# Tuning a minibinder for ATP phosphoribosyltransferase

The starting design is a 64-residue helical minibinder that rests its first and fourth helices against ATP phosphoribosyltransferase from Acidobacteriota. Every structure and binding effect described here comes from computation, not from experiment.

Target sequence: MVTLALPKGRLFEPVTALLEQGGFSVAAALRSNPRRLVLEDGELRVVVVKDADVPAYVSQGVADGGFVGLDHILEAGADLLRLRRFSFGQCRMCLLARGDRPVPSMTKPFRLATKYPRLAQKLLRQRGLWAEVVPLAGSVELAATLDLAPLVLDLVETGTTLRENGLMIVETWLSVAPYFVANRGSWATGFEALRAVLHRLGGGHEELSDH

Starting design: GLSDEDEELLDALEEFMRAMGVDEDVIDEIMDAARRRDRRAVERLLRKNGLPKFRKAVKRFFDR

A model of the two together, with the target as the first chain:
């Protein structure tokens, strides 16, 4: 029995579709039981958790593997393996500012609001920038809108919410893709069921259907 | 009362004050006054507690 951590947020639907394409019966069970947080069906146990919690579930061995964006992987800094990068769910980690005024100078220390304080500090260090990082759990766009911070760091998929709130992209600091991640111990021991699950997720379902 | 948008803005302000280390009792007083739409009380509380960095946010909230 392989246990997978599935994210509740923006990746839930595309991950469920991926499981369906891989022939996993748990996908139908998830669609039929949308409020269930733990489901077992066939060869899989699925635990549906917040996106931010997936790295911990995998690294601690509660799940053998899981699906999560690079943003949460890097923010958590958890000990896990990144085994597959997916083409769906692409977005960008962007530095954002109000569009109705000049972009604030970054040559002096500035305030930066974000949901990703640890990742932000890492990216700032890599760029030789100094900022007072203000961690927020809620809507980071409103911090810029209310002039609480001149710059914010957040994900951008399409930019519609940005434009509606009068924000603009100053820079793109990181491309963010979803990954299949695995517990290091589960993978290192040659857990054949986990390896088979990963293989089917890579679009090899036609190859498996013959055997 | 307060619209859904007003509530979102006030929640963001409250969270930001907490993240900046503002005392919880002071936050509670400010948020109480803001939810009553008492601009003068909010501005007085900001001055009393040395919180000029929130003046713009308060102004933008009340000027909507």
């Amino acid at each position: 029995m392989v246990t997978l951590a599935l994210p509740k947020g923006r990746l839930f639907e595309p991950v469920t579709a991926l499981l369906e394409q891989g022939g996993f019966s748990v996908a139908a069970a998830l669609r039929s039981n949308p409020r269930r947080l733990v489901l077992e069906d066939g060869e899989l146990r699925v635990v549906v958790v917040k996106d931010a919690d997936v790295p911990a579930y995998v690294s601690q061995g509660v799940a053998d593997g899981g699906f999560v964006g690079l943003d949460h992987i890097l923010e958590a800094g958890a000990d896990l393996l990144r085994l597959r990068r997916f083409s769906f769910g692409q977005c960008r980690m962007c530095l954002l500012a109000r569009g109705d005024r000049p972009v604030p100078s970054m040559t002096k220390p500035f305030r930066l609001a974000t949901k990703y304080p640890r990742l932000a500090q890492k990216l700032l260090r890599q760029r030789g920038l100094w900022a007072e990082v203000v961690p927020l759990a809620g809507s980071v766009e409103l911090a810029a809108t209310l002039d609480l911070a001149p710059l914010v760091l957040d994900l951008v998929e399409t930019g519609t919410t940005l434009r509606e709130n009068g924000l603009m992209i100053v820079e793109t600091w990181l491309s963010v893709a979803p990954y299949f991640v695995a517990n290091r111990g589960s993978w290192a021991t040659g857990f054949e069921a986990l390896r088979a699950v990963l293989h089917r997720l890579g679009g090899g379902h036609e190859e498996l259907s013959d055997h | 009362g307060l619209s859904d948008e007003d509530e979102e803005l006030l929640d963001a302000l409250e969270e930001f004050m907490r993240a900046m280390g503002v005392d919880e009792d002071v936050i509670d007083e400010i948020m109480d006054a803001a939810r009553r739409r008492d601009r003068r009380a909010v501005e007085r509380l900001l001055r009393k507690n040395g919180l000029p960095k929130f003046r713009k946010a308060v102004k933008r909230f009340f000027d909507r």

Residues numbered up to 64 are the binder's, and all higher numbers are the target's. On helix 1, L9 and A12 lean on the target's helical L142, E15 hydrogen-bonds to the backbone of loop residues A137 and G138, and F16 and M20 reach the strand residues R111 and V134. Helix 4 runs along target residues 145 to 148.

Each variant is compared with the template, meaning the best design so far.

## The middle of helix 1

What does A12D do?

Prediction: Affinity decreases. A12 lies against target L142, whereas the aspartate variant cannot be placed reliably. A carboxylate beside leucine probably sheds water without gaining a polar partner.

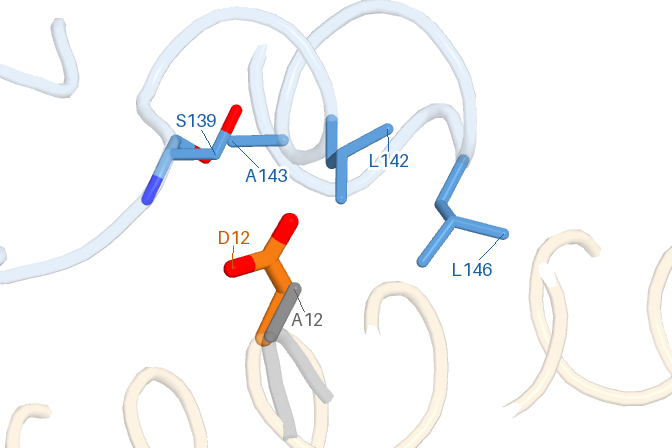
A12D overlaid on the template's pose near target S139, L142, A143 and L146, with the old side chain gray, the new one orange and target residues blue. The close-ups each come from a single predicted structure, whose polar contacts are dashed; the discussion ignores those that don't recur across predictions.

How does F16M fare?

Prediction: It is a poorer predicted binder. F16 nestles among target R111, V134, L136, A143, L148 and A149, and with methionine the binding mode becomes uncertain. A flexible chain likely fills this mostly nonpolar pocket less well than a flat ring.

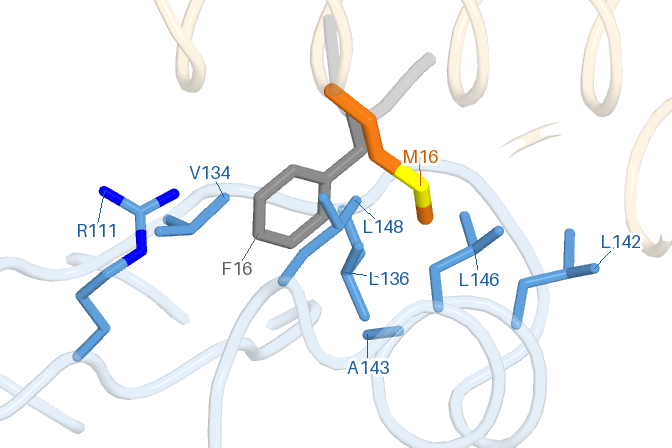
F16M amid target R111, V134, L136, A143 and L148.

## Where helices 1 and 4 meet the target

What follows from E15Y/A57L?

Prediction: Affinity goes down, and no dependable pose emerges. Tyrosine replaces the carboxylate that bonds to the target loop, while leucine adds bulk where A57 meets target L146 and L148. Either swap could be responsible.

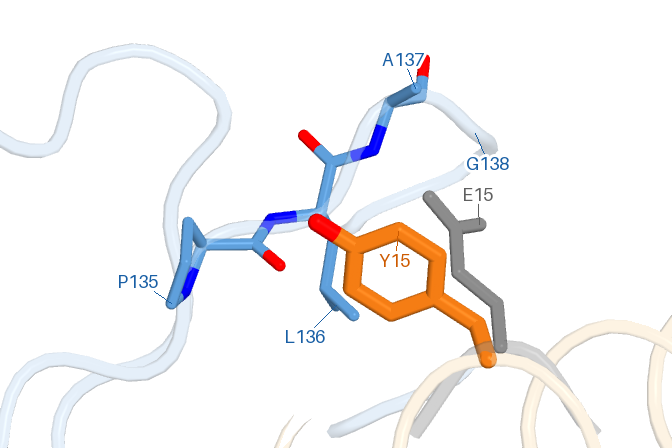
E15Y superimposed on the template's pose beside target residues P135 to G138.

What about L9I/K53L?

Prediction: This is a better predicted binder, and it becomes the template. K53 put a positive charge near target R111; L53 instead lies against R111 and L148, plausibly trading repulsion for nonpolar contact. I9 keeps target L146 but lets go of L142. Elsewhere, L13 gains L148, while M20 loses E132, A57 loses L148 and R60 loses its salt bridge to D147. Neither swap can be credited alone.

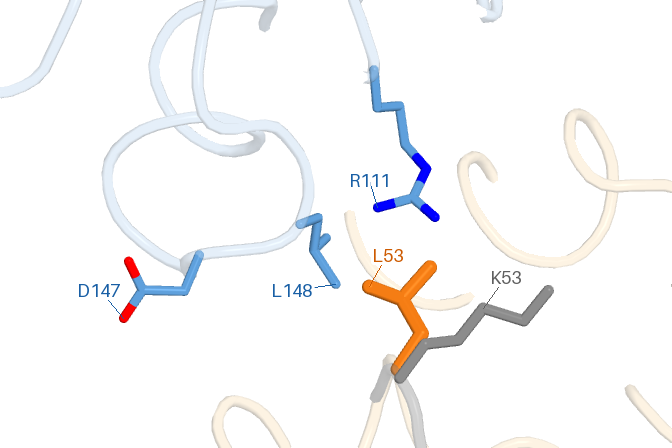
K53L beside target R111, D147 and L148.

Does L13I change anything?

Prediction: Affinity increases greatly, and I13 is carried forward. The contacts do not explain why: L13 rests on target L148, while I13 only grazes L146 and L148.

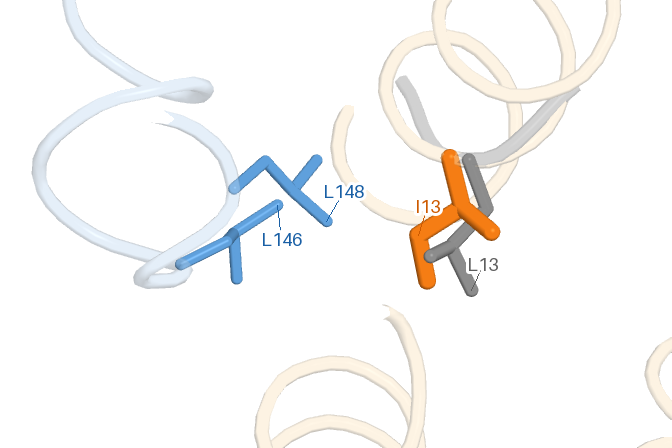
L13I near target L146 and L148.

How does E15F/A57E compare?

Prediction: It is a far poorer predicted binder, with no trustworthy placement. Phenylalanine cannot make the side-chain hydrogen bonds of E15, and glutamate puts charge where A57 meets target L148 in this template. Both may cost something.

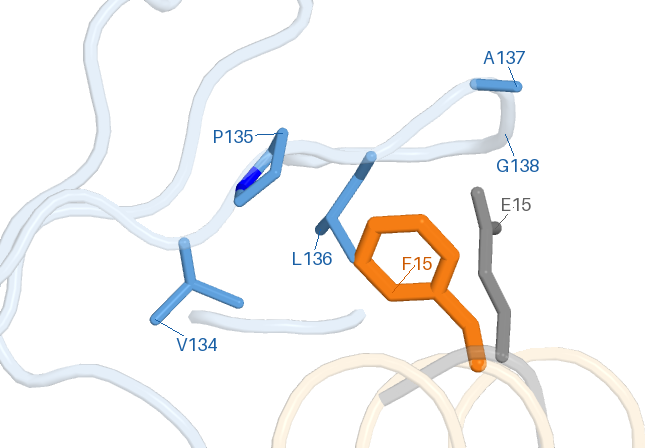
E15F laid onto the template's pose alongside target residues V134 to G138.

## The target's loop and strands

What happens with E15D?

Prediction: Affinity is essentially unchanged, so the template stays. D15 preserves the contacts with target L136 and A137 and the hydrogen bonds to the A137 and G138 backbone, suggesting that either acid can serve. A19 picks up target P135, and M20 leaves R111.

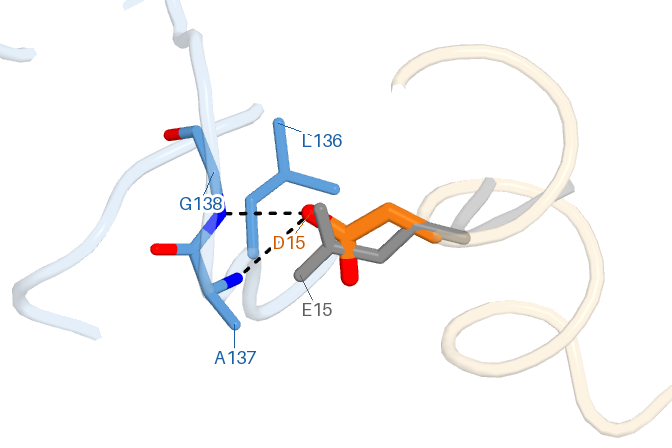
E15D next to target L136, A137 and G138.

And E15D/M20R?

Prediction: Affinity holds about level, and the template is kept. D15 behaves as before. Like methionine, R20 touches target V134; it also forms a salt bridge with E132 but brings its charge near R111. Attraction and repulsion may cancel.

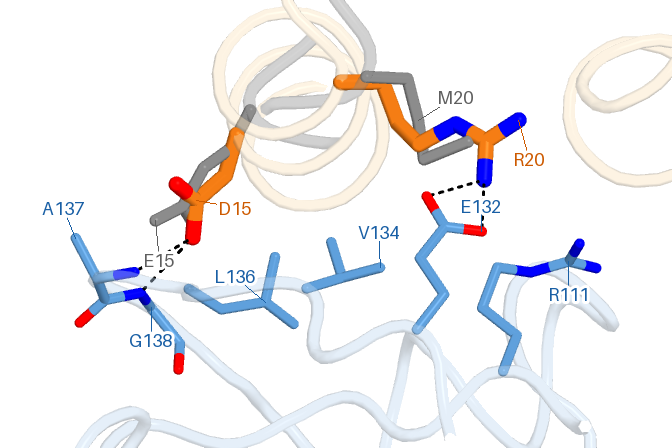
E15D/M20R with target R111, E132, V134 and residues L136 to G138.

## The flanks of the interface

What is the effect of E8D/A12E?

Prediction: Affinity decreases sharply, and the pose is uncertain. In the template, E8 skims target L142 and A12 sits against it. As with A12D, an acid beside this leucine is the likely problem, though D8 may contribute.

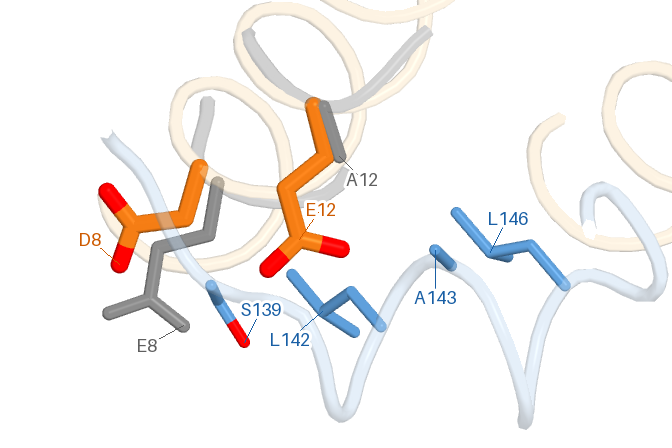
E8D/A12E overlaid on the template's pose near target S139, L142, A143 and L146.

Where does K48E/K56N lead?

Prediction: The result is a poorer predicted binder. Position 48, on helix 3, has no stable target contact in either form. K56 lies along target D147, whereas the shorter, neutral N56 only brushes L146 and D147. Losing a positive charge near that acid may matter, but the swaps are not separated.

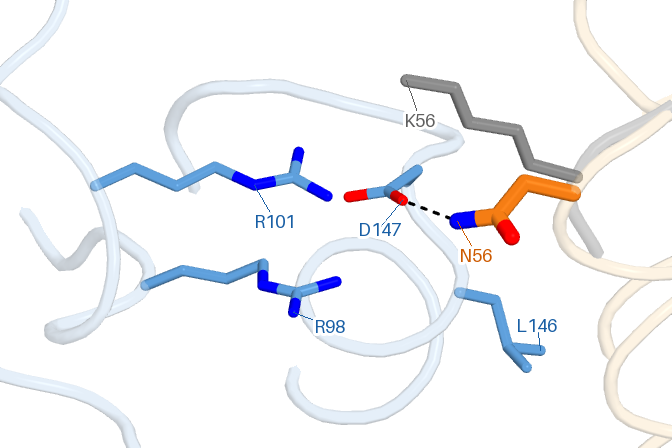
K56N near target R98, R101, L146 and D147.

## The far end of helix 1

How does M20W perform?

Prediction: Affinity falls. Tryptophan keeps methionine's contacts with target R111 and V134 and adds E132, so the contacts offer no clear cause. Since arginine is tolerated here, a rigid ring may simply fit less well than a flexible chain.

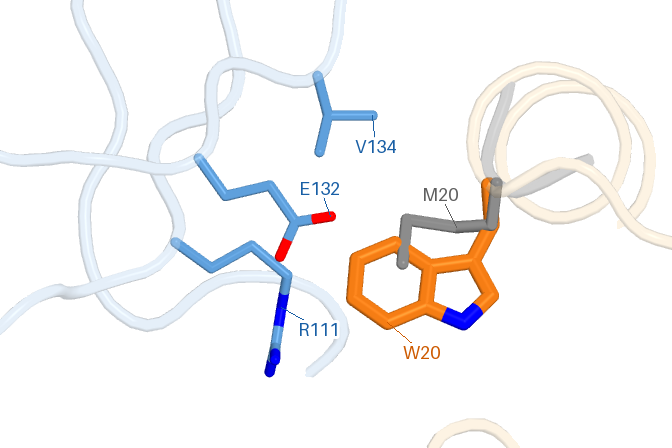
M20W against target R111, E132 and V134.

What does A19S bring?

Prediction: A much poorer predicted binder results. A19 lightly touches target V134, P135 and L136. S19 hydrogen-bonds to the P135 backbone, and M20 shifts from R111 to E132. The new bond may not repay the cost of putting a hydroxyl in nonpolar surroundings, and serine also favors helices less than alanine does.

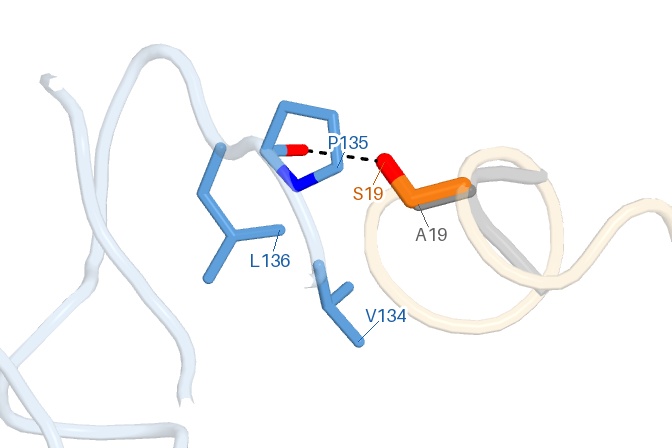
A19S beside target V134, P135 and L136.

## Around target R111 and L148

What comes of F16I/L53V?

Prediction: Affinity drops steeply, with no settled binding mode. F16 and L53 both meet target R111 and L148. Smaller, β-branched replacements probably leave gaps there, though their separate effects are unknown.

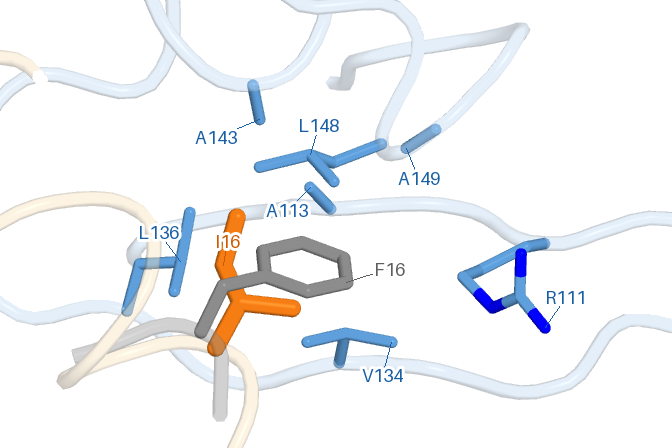
F16I among target R111, V134, L136, A143 and L148.

What about L53Q?

Prediction: Affinity decreases. Leucine sits firmly against target R111 and L148, while glutamine makes only glancing contact with them and D147. K56 also ends up near the like-charged target R101. Position 53 seems to need nonpolar contact as well as a neutral side chain.

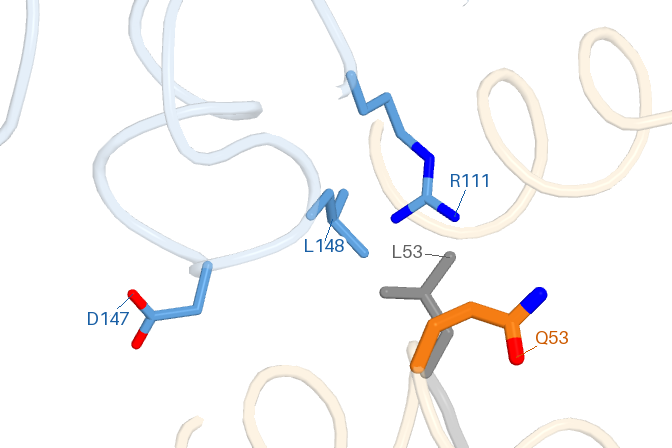
L53Q next to target R111, D147 and L148.

How does F16V fare?

Prediction: This variant is a far poorer predicted binder and cannot be positioned with confidence. Valine is presumably too short to span the target pocket from V134 to L148 as the ring does.

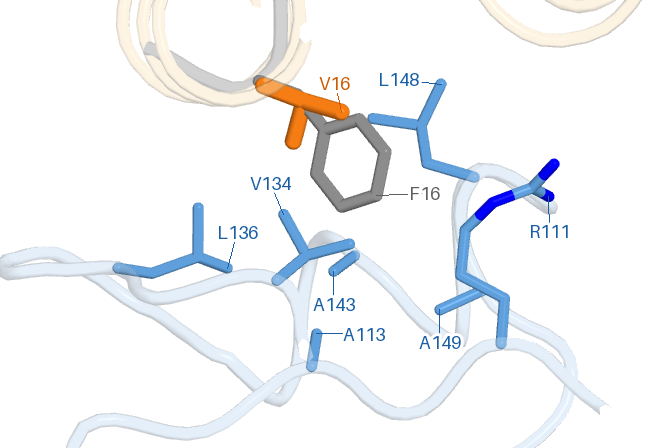
F16V superimposed on the template's pose amid target R111, V134, L136, A143 and L148.

What does L53I/A57F do?

Prediction: Affinity decreases greatly, and the placement is unreliable. Both original residues touch target L148. Isoleucine changes the branching at 53, and phenylalanine may crowd the space that A57 occupies; either could spoil the fit.

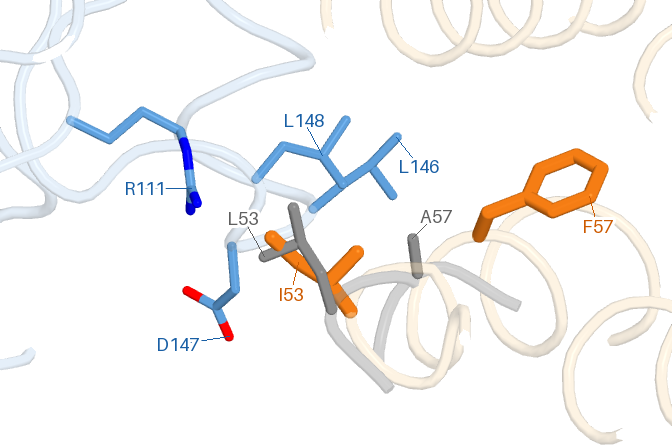
L53I/A57F near target R111, L146, D147 and L148.

## Along the target's helix

What happens with E8K/A12V?

Prediction: Affinity increases, and this variant becomes the template. K8, like E8, only skims target L142. V12 reaches S139 and L146 in addition to alanine's partner L142. Fuller nonpolar contact is a plausible cause, although valine is not tested alone. Meanwhile, E15 loses its hydrogen bond to G138, and M20 moves from V134 to E132.

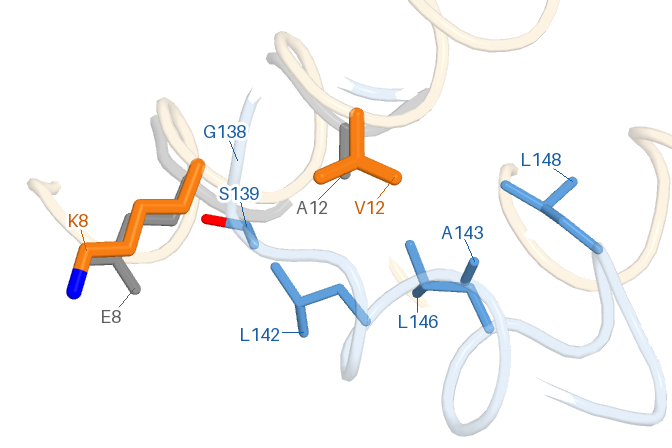
E8K/A12V beside target S139, L142, A143 and L146.

## The resulting design

The best design overall carries E8K/L9I/A12V/L13I/K53L. It is a far better predicted binder than the start, and its interface is modelled with confidence.

Final sequence: GLSDEDEKILDVIEEFMRAMGVDEDVIDEIMDAARRRDRRAVERLLRKNGLPLFRKAVKRFFDR

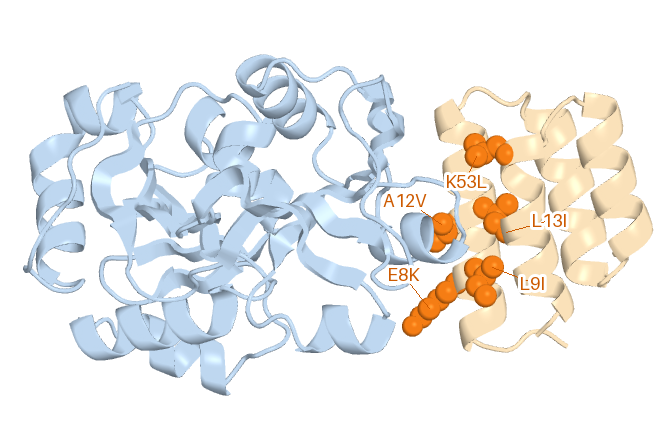
The final complex, with the target pale blue, the binder pale orange and the side chains that differ from the start shown as orange spheres.

## What this target wants

The predictions favor a nonpolar core built around F16, whose ring fills the target pocket lined by V134, L136, A143 and L148. They favor a compact nonpolar residue such as valine at 12, facing target L142 and L146, and leucine at 53, against R111 and L148. Isoleucine is strongly preferred to leucine at 13, for reasons that remain unclear. I9 and F54 add contacts with target L146 and L148, respectively.

At the rim, the predictions support glutamate or aspartate at 15 for the target's A137 backbone, alanine at 19 and a flexible methionine or arginine at 20. K56 beside target D147 and alanine at 57 appear worth keeping, though both were changed only in pairs. R60, never swapped, hydrogen-bonds to the target's T145 backbone.

The predictions argue against acids at 12, aliphatic replacements for F16, serine at 19, tryptophan at 20 and polar residues at 53. On paired evidence only, they also discourage aromatics at 15, β-branching at 53 and larger side chains at 57.